The target was the archaeal indolepyruvate oxidoreductase subunit IorB.

Target sequence: MTDKKSYNIIITGVGGQGVILASTVLGMSAIDSGKTVKIADTHGLAQRGGSVISFVRIGNVHAYTLSEGEADVLLAFEPMEALRNLKYLKEDGIVIVNTHPIVPVAAYIGATTYPPVNEIISKIRKQCKKVFFIDATSIARKCGTEKMVNTVMLGALSALDDFPIKMETILKNIRKMVPPGTENMNENAFKEGRKALLNLLKKV

Starting minibinder: DEDEDEDEEDEELFEKASSEFIKSLKKLLKQKDLKLKEIKFVRDKDFESLNGKKFLHFVFKNKKGQKLEIEFRFPDDE

Predicted starting complex, target first:
Amino acid sequence: MTDKKSYNIIITGVGGQGVILASTVLGMSAIDSGKTVKIADTHGLAQRGGSVISFVRIGNVHAYTLSEGEADVLLAFEPMEALRNLKYLKEDGIVIVNTHPIVPVAAYIGATTYPPVNEIISKIRKQCKKVFFIDATSIARKCGTEKMVNTVMLGALSALDDFPIKMETILKNIRKMVPPGTENMNENAFKEGRKALLNLLKKV
Amino acid sequence: DEDEDEDEEDEELFEKASSEFIKSLKKLLKQKDLKLKEIKFVRDKDFESLNGKKFLHFVFKNKKGQKLEIEFRFPDDE
Repeated sequence: MTDKKSYNIIITGVGGQGVILASTVLGMSAIDSGKTVKIADTHGLAQRGGSVISFVRIGNVHAYTLSEGEADVLLAFEPMEALRNLKYLKEDGIVIVNTHPIVPVAAYIGATTYPPVNEIISKIRKQCKKVFFIDATSIARKCGTEKMVNTVMLGALSALDDFPIKMETILKNIRKMVPPGTENMNENAFKEGRKALLNLLKKV
Repeated sequence: DEDEDEDEEDEELFEKASSEFIKSLKKLLKQKDLKLKEIKFVRDKDFESLNGKKFLHFVFKNKKGQKLEIEFRFPDDE
């Protein structure tokens, strides 16, 4: 039975947010933990505007992508991307969302609508039983650069109960994959993201 | 026209995602404990280098036999 268990994660954001690096770090960390993993990195699958979706399936699975309702966790680096991809989430699945919006050019010229972020958050809360909002962009900035949103979000992910990978394994692979000279900065960003989610889990 | 501007933004963001994948792949190839076991791709002769039809498939294996399988999927252009 343990050989048949899978843990299914969807990571989503916009091009340039490091979605693919985050999924690769998780993939390396899964095999370091003695598990097999399939990753599907996709662009534009959900919507125009540079959406990036990565499906990370840890365990013995045949398909690379997820059907609707199969994800244990939705890890979203951008709030509209969270809303667009809720369909993949299990009924009892968990959503972790960065609250900093990236408004597409089309919205500035009136070709599409990007609602106020608090409306997006409200819609996510109505559709999800377990949802955590983190201002990962502000955390990343305080740690050195907004380019570390992905690392902050991986930190948050690592704090979930029953997450199948130890944080030390993830940290080791973060250090291998981030640009040279940024290893300590990224480790700090990871730990701050983990702390942020742990604090949210204890607010009961 | 707003469609033209939106298309230009989409292509720029796709190039950023493709660059991120290439960077991650280069770093994976440098890992001493991983062996690249398989590369598979589907291509269309009538199409550009990005070939919006299909995907690149990579299989890496560690010393203990655990597989990291990665597909990079291109958007459909239809």

All structures and outcomes described here were predicted by computer, and none was tested experimentally.

## Variant 1: positions 14 and 67

Replacing binder residues Phe14 to Tyr and Lys67 to Trp left the ranking about the same, so the starting design remained the parent sequence. Either ring at position 14 lay against target His43. Position 67 bonded to target Val37 through its backbone, which probably explained its tolerance of a very different side chain.

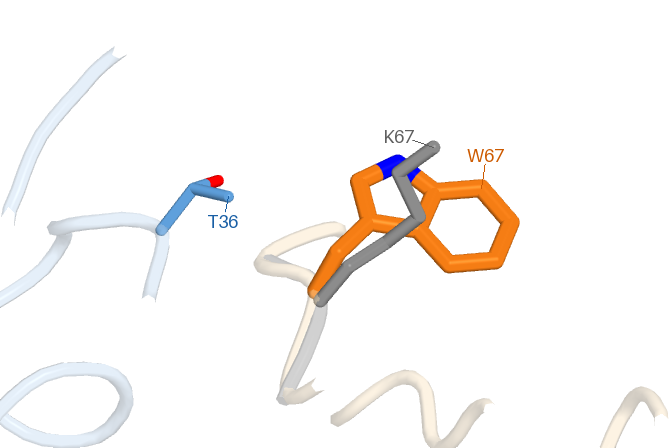
Binder Lys67 to Trp near target Thr36, with the old side chain gray, the new one orange and the target blue. The close-ups each come from a single predicted structure, whose polar contacts are dashed; a bond that most other predictions lack is treated as absent in the text.

## Variant 2: positions 2, 66 and 69

With Glu2 to Val, Gln66 to Arg and Glu69 to Ile, the design ranked worse. Val2 lost contact with target Ile109, while Arg66 added a hydrogen bond to the backbone of target Gly34. Ile69 preserved the backbone pairing with the target's strand but gave up glutamate's salt bridge to target Lys38 and hydrogen bond to Tyr64, a plausible source of the decline.

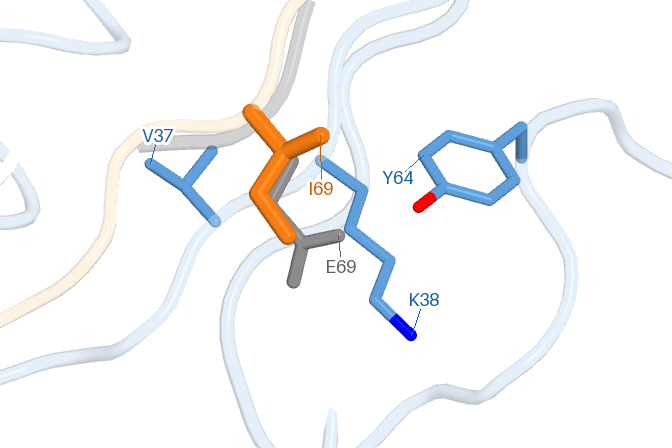
Binder Glu69 to Ile beside target Val37, Lys38 and Tyr64.

## Variant 3: positions 24 and 28

Ser24 to Asn and Leu28 to Phe, both in the binder's second helix, ranked worse. Asn24 reached beyond target Thr24 to Ile20 and Leu21, and Phe28 stayed against target Thr24 and Met28. However, the binder shifted, perhaps to accommodate the larger side chains. Its Glu20 lost hydrogen bonds to the target backbone at Gly16 and Gly18, and its Phe21 left target Ile20.

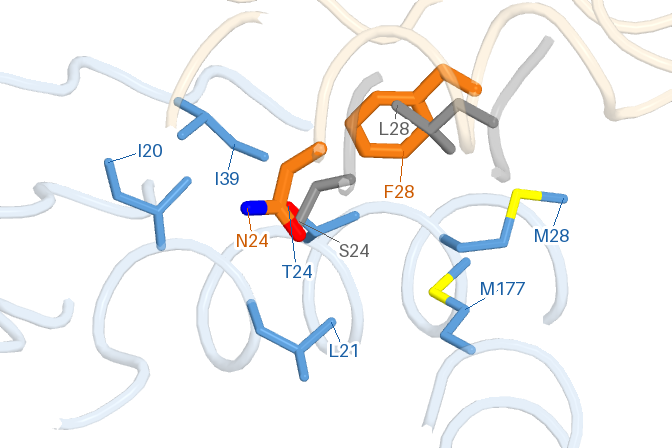
Binder Ser24 to Asn and Leu28 to Phe near target Ile20, Leu21, Thr24 and Met28.

## Variant 4: positions 13, 68 and 73

The combination of Leu13 to Phe, Leu68 to Ala and Arg73 to Lys ranked far worse. The binder could not be placed reliably. In the parent sequence, Leu68 had rested on a nonpolar patch formed by target Gly27, Ile31, Val37 and Ile39. Alanine may have been too small to cover it, though the other replacements could also have contributed.

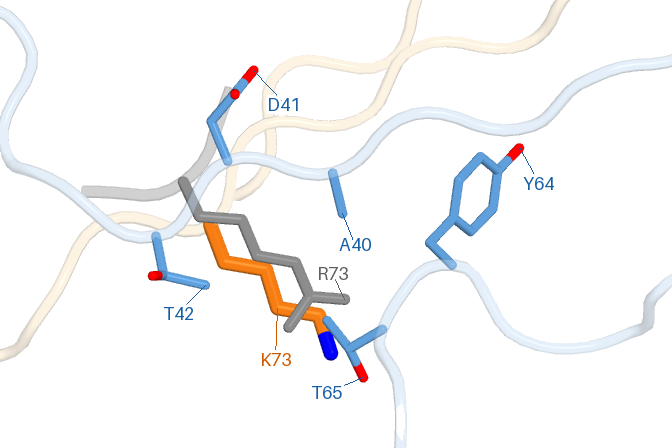
Binder Arg73 to Lys near target Asp41, Thr42 and Thr65.

## Variant 5: positions 2, 28 and 72

A variant carrying Glu2 to Trp, Leu28 to Asn and Phe72 to Lys ranked worse. Trp2 found no lasting partner, Asn28 lost target Thr24, and Lys72 gave up target Ile20 while forming a salt bridge with Asp41. The binder shifted, again breaking its Glu20 hydrogen bonds. New charge pairing apparently could not make up for these losses.

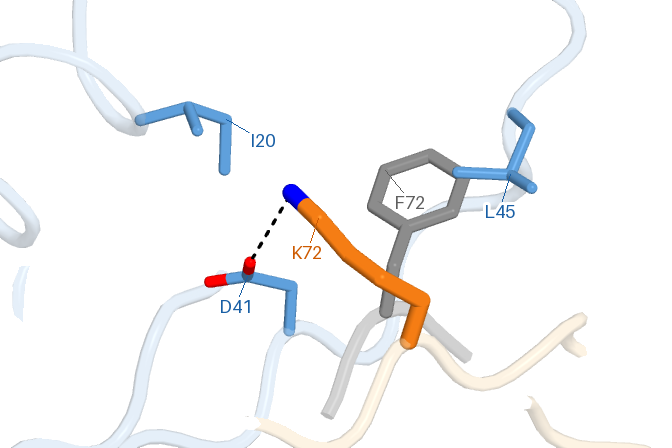
Binder Phe72 to Lys near target Ile20, Asp41 and Leu45.

## Variant 6: positions 2, 10 and 27

Glu2 to Leu, Asp10 to Ala and Lys27 to Arg ranked roughly level with the parent sequence and were not kept. Leu2 made no stable contact, and Ala10 only grazed target Gly49, to which aspartate had hydrogen-bonded. Arg27 retained the bond to the backbone of target Met177. The lost contacts near the binder's N-terminus therefore seemed dispensable.

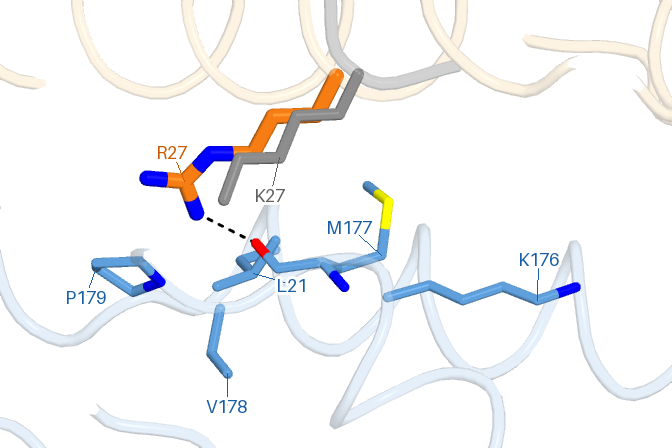
Binder Lys27 to Arg beside target Met177, Val178 and Pro179.

## Variant 7: positions 57 and 73

His57 to Arg together with Arg73 to Ile ranked better, and this variant became the parent sequence. Like histidine, Arg57 touched and hydrogen-bonded to target Tyr64. Ile73 kept the backbone bond to target Asp41 but lost packing against Thr42 and Thr65. Isoleucine generally suits strands, but the contacts themselves did not explain the gain.

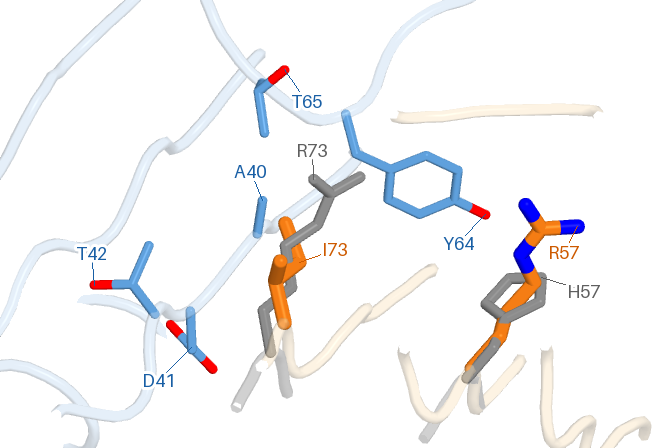
Binder Arg73 to Ile and His57 to Arg near target Asp41, Thr42, Tyr64 and Thr65.

## Variant 8: positions 24, 66 and 71

After Ser24 to Val, Gln66 to Leu and Glu71 to Gly, the design ranked better, and all three replacements were carried forward. Val24 exchanged a hydrogen bond to target Thr24 for packing against Ile20, Leu21 and Thr24. Asparagine had reached the same residues, suggesting that this largely nonpolar surface preferred a compact hydrophobic partner. Leu66 added target Lys35 to its contacts with Ile31 and Gly34. Gly71 lost target Tyr64 but maintained the strand pairing.

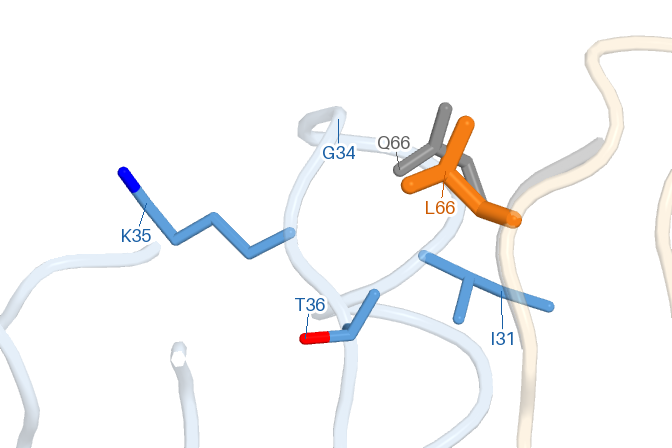
Binder Gln66 to Leu beside target Ile31, Gly34, Lys35 and Thr36.

## Variant 9: positions 28, 66 and 69

Leu28 to Tyr, Leu66 to Tyr and Glu69 to Ile ranked far worse than the new parent sequence. Both tyrosines kept the leucines' partners, and Tyr28 added a hydrogen bond to target Thr24. Yet the binder moved, drawing its Val24 away from target Leu21 and Thr24, and Ile69 again lacked glutamate's side-chain bonds. Either added bulk or lost charge could have been responsible.

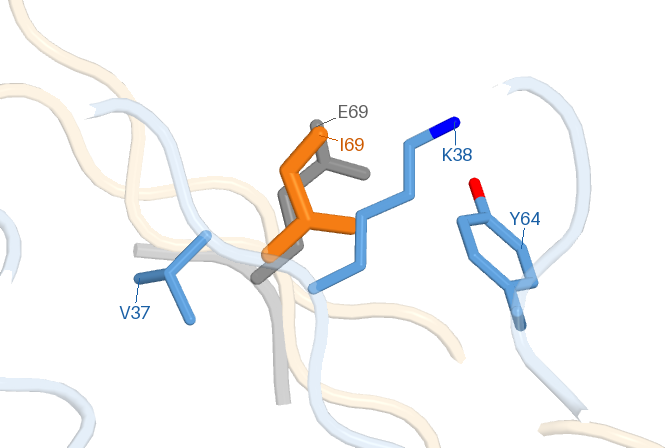
Binder Glu69 to Ile with target Val37, Lys38 and Tyr64.

## Variant 10: positions 10, 21 and 68

With Asp10 to Asn, Phe21 to Asp and Leu68 to His, the binder ranked far worse. Position 10 had no persistent contact before or after. Asp21 hydrogen-bonded to target His43, but abandoned Ile20 and brought negative charge close to target Asp41. His68 set a polar ring against the nonpolar patch around target Ile31. Both mismatches were probably costly.

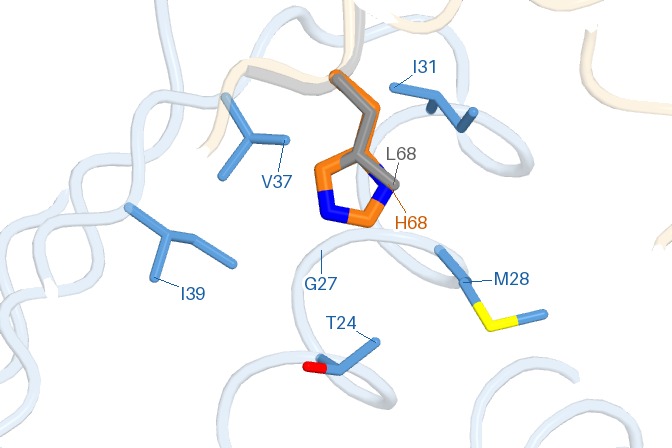
Binder Leu68 to His among target Gly27, Met28, Ile31 and Val37.

## Variant 11: positions 6, 44 and 50

The variant with Glu6 to Phe, Asp44 to Tyr and Leu50 to Phe ranked better and became the parent sequence. Position 6 still made no steady contact. Unlike aspartate, Tyr44 reached target Tyr64 and Thr65, lying against both and hydrogen-bonding to their backbones. Where Leu50 had only brushed target Thr65, Phe50 settled against target Thr42, Phe55 and Thr65. These two rings likely helped by widening the interface, although neither was tested alone.

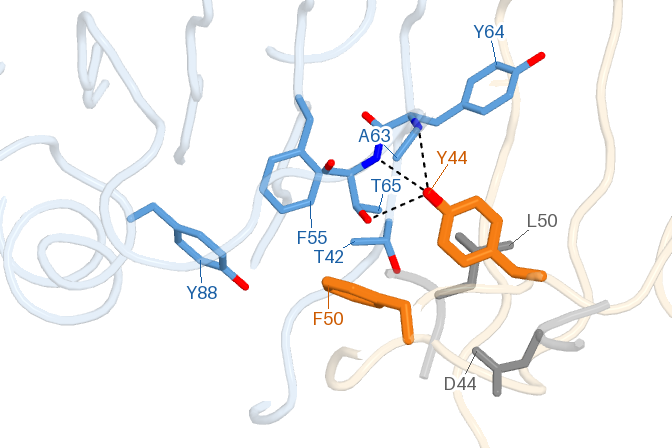
Binder Leu50 to Phe and Asp44 to Tyr near target Thr42, Phe55, Tyr64 and Thr65.

## Variant 12: positions 44, 68 and 75

Tyr44 to Glu, Leu68 to Ile and Pro75 to Trp together ranked far worse. Glu44 kept a hydrogen bond to target Thr65 but lost tyrosine's packing and its bonds to the target backbone. Ile68 touched the same residues as leucine, though binder Asn62 lost its bond to target Ile31. These losses apparently outweighed the new contact between Trp75 and target His43.

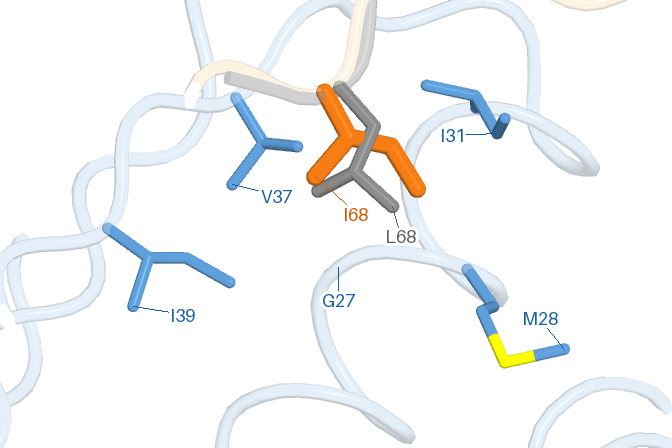
Binder Leu68 to Ile among target Gly27, Met28, Ile31, Val37 and Ile39.

## Variant 13: positions 33, 57 and 73

Introducing Asp33 to Tyr, Arg57 to Lys and Ile73 to Thr gave a design that ranked far worse. Tyr33 removed a like-charge pairing with target Asp32, but also a salt bridge to target Lys176. Lys57 lost the hydrogen bond to target Tyr64, and Thr73 lost a backbone bond to target Thr42. Binder Tyr44 also came away from Tyr64, so disruption around that target residue may have mattered.

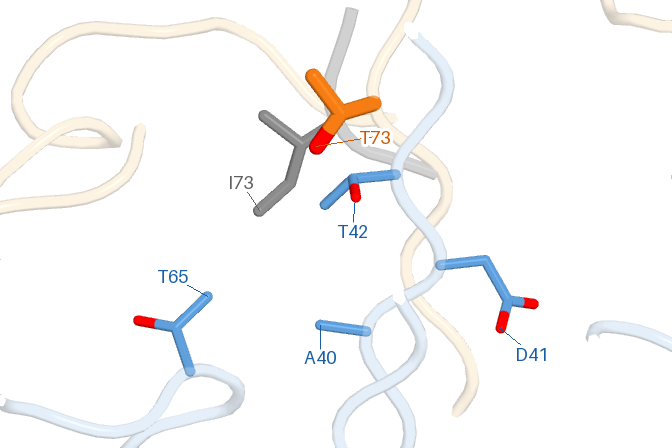
Binder Ile73 to Thr near target Ala40, Asp41, Thr42 and Thr65.

## Variant 14: positions 55, 69 and 70

The binder bearing Phe55 to Tyr, Glu69 to Lys and Ile70 to Met ranked far worse. No dependable arrangement of the complex emerged. Lys69 would have faced target Lys38, turning attraction into repulsion, but disturbed packing of position 55 against target Tyr64, or position 70 against target Ile39, could not be excluded.

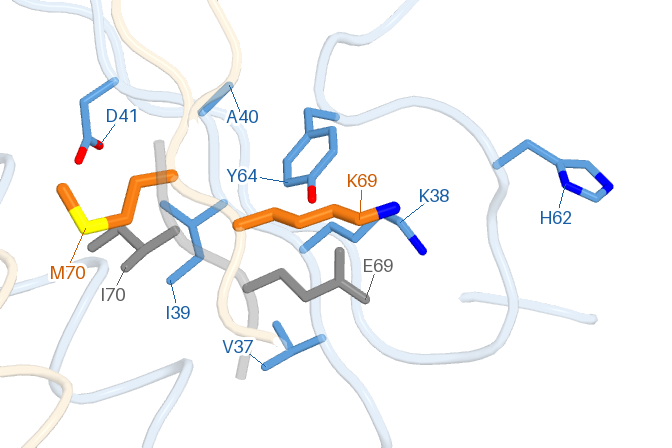
Binder Glu69 to Lys and Ile70 to Met, overlaid on the parent's pose near target Lys38, Ile39 and Tyr64.

## Variant 15: positions 31, 46 and 69

Gln31 to Trp, Asp46 to Thr and Glu69 to Ile ranked far worse. The binder docked differently: Trp31 left target Met28, Thr46 lost the hydrogen bond to target Thr65, and Ile69 paired with target Asp41 instead of Val37 and Ile39. Every variant lacking Glu69 had declined, suggesting that it helped anchor the strand, although it was never replaced alone.

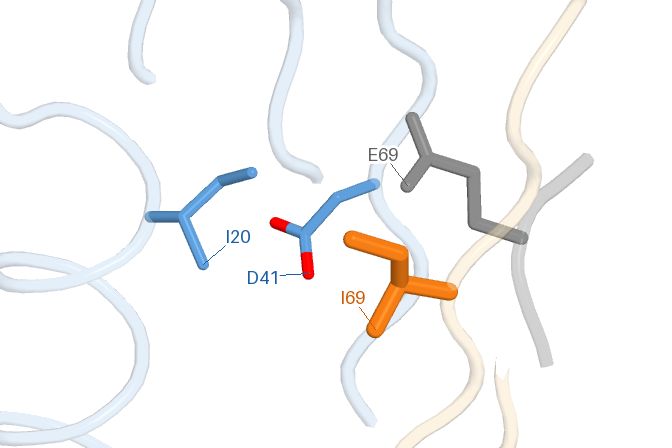
Binder Glu69 to Ile near target Ile20 and Asp41, with the old binder overlaid on the new pose.

## What the predictions favored

Variant 11 was the best design and ranked far better than the start, with a confidently predicted interface. It combined the replacements from variants 7, 8 and 11.

Final sequence: DEDEDFDEEDEELFEKASSEFIKVLKKLLKQKDLKLKEIKFVRYKDFESFNGKKFLRFVFKNKKGLKLEIGFIFPDDE

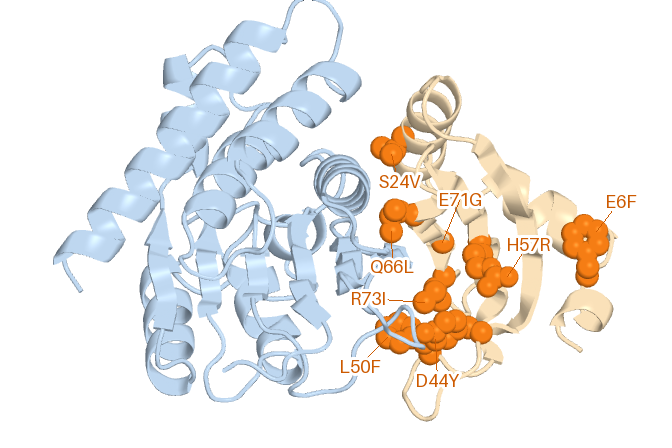
The final complex, with the target pale blue, the binder pale orange and side chains differing from the start as orange spheres.

The predictions favored a binder strand, residues 67 to 73, paired through its backbone with target Val37, Ile39 and Asp41. Along it, the preferred side chains were leucine at 68 for the patch around target Ile31, glutamate at 69 for target Lys38 and Tyr64, and isoleucine at 73, with leucine just upstream at 66.

On one side, nonpolar binder residues Phe21, Val24 and Leu28 covered the target helix from Ile20 to Met28, while binder Glu20 hydrogen-bonded to the backbone at its start. On the other, the binder's aromatic Tyr44 and Phe50 and hydrogen-bonding Arg57 engaged the target loop containing Tyr64 and Thr65.

Because replacements always came in groups, the features to avoid remained inferences: loss or reversal of the charge at binder position 69, negative charge at 21, bulky or polar residues at 28, loss of the ring at 44, and departures from leucine at 68.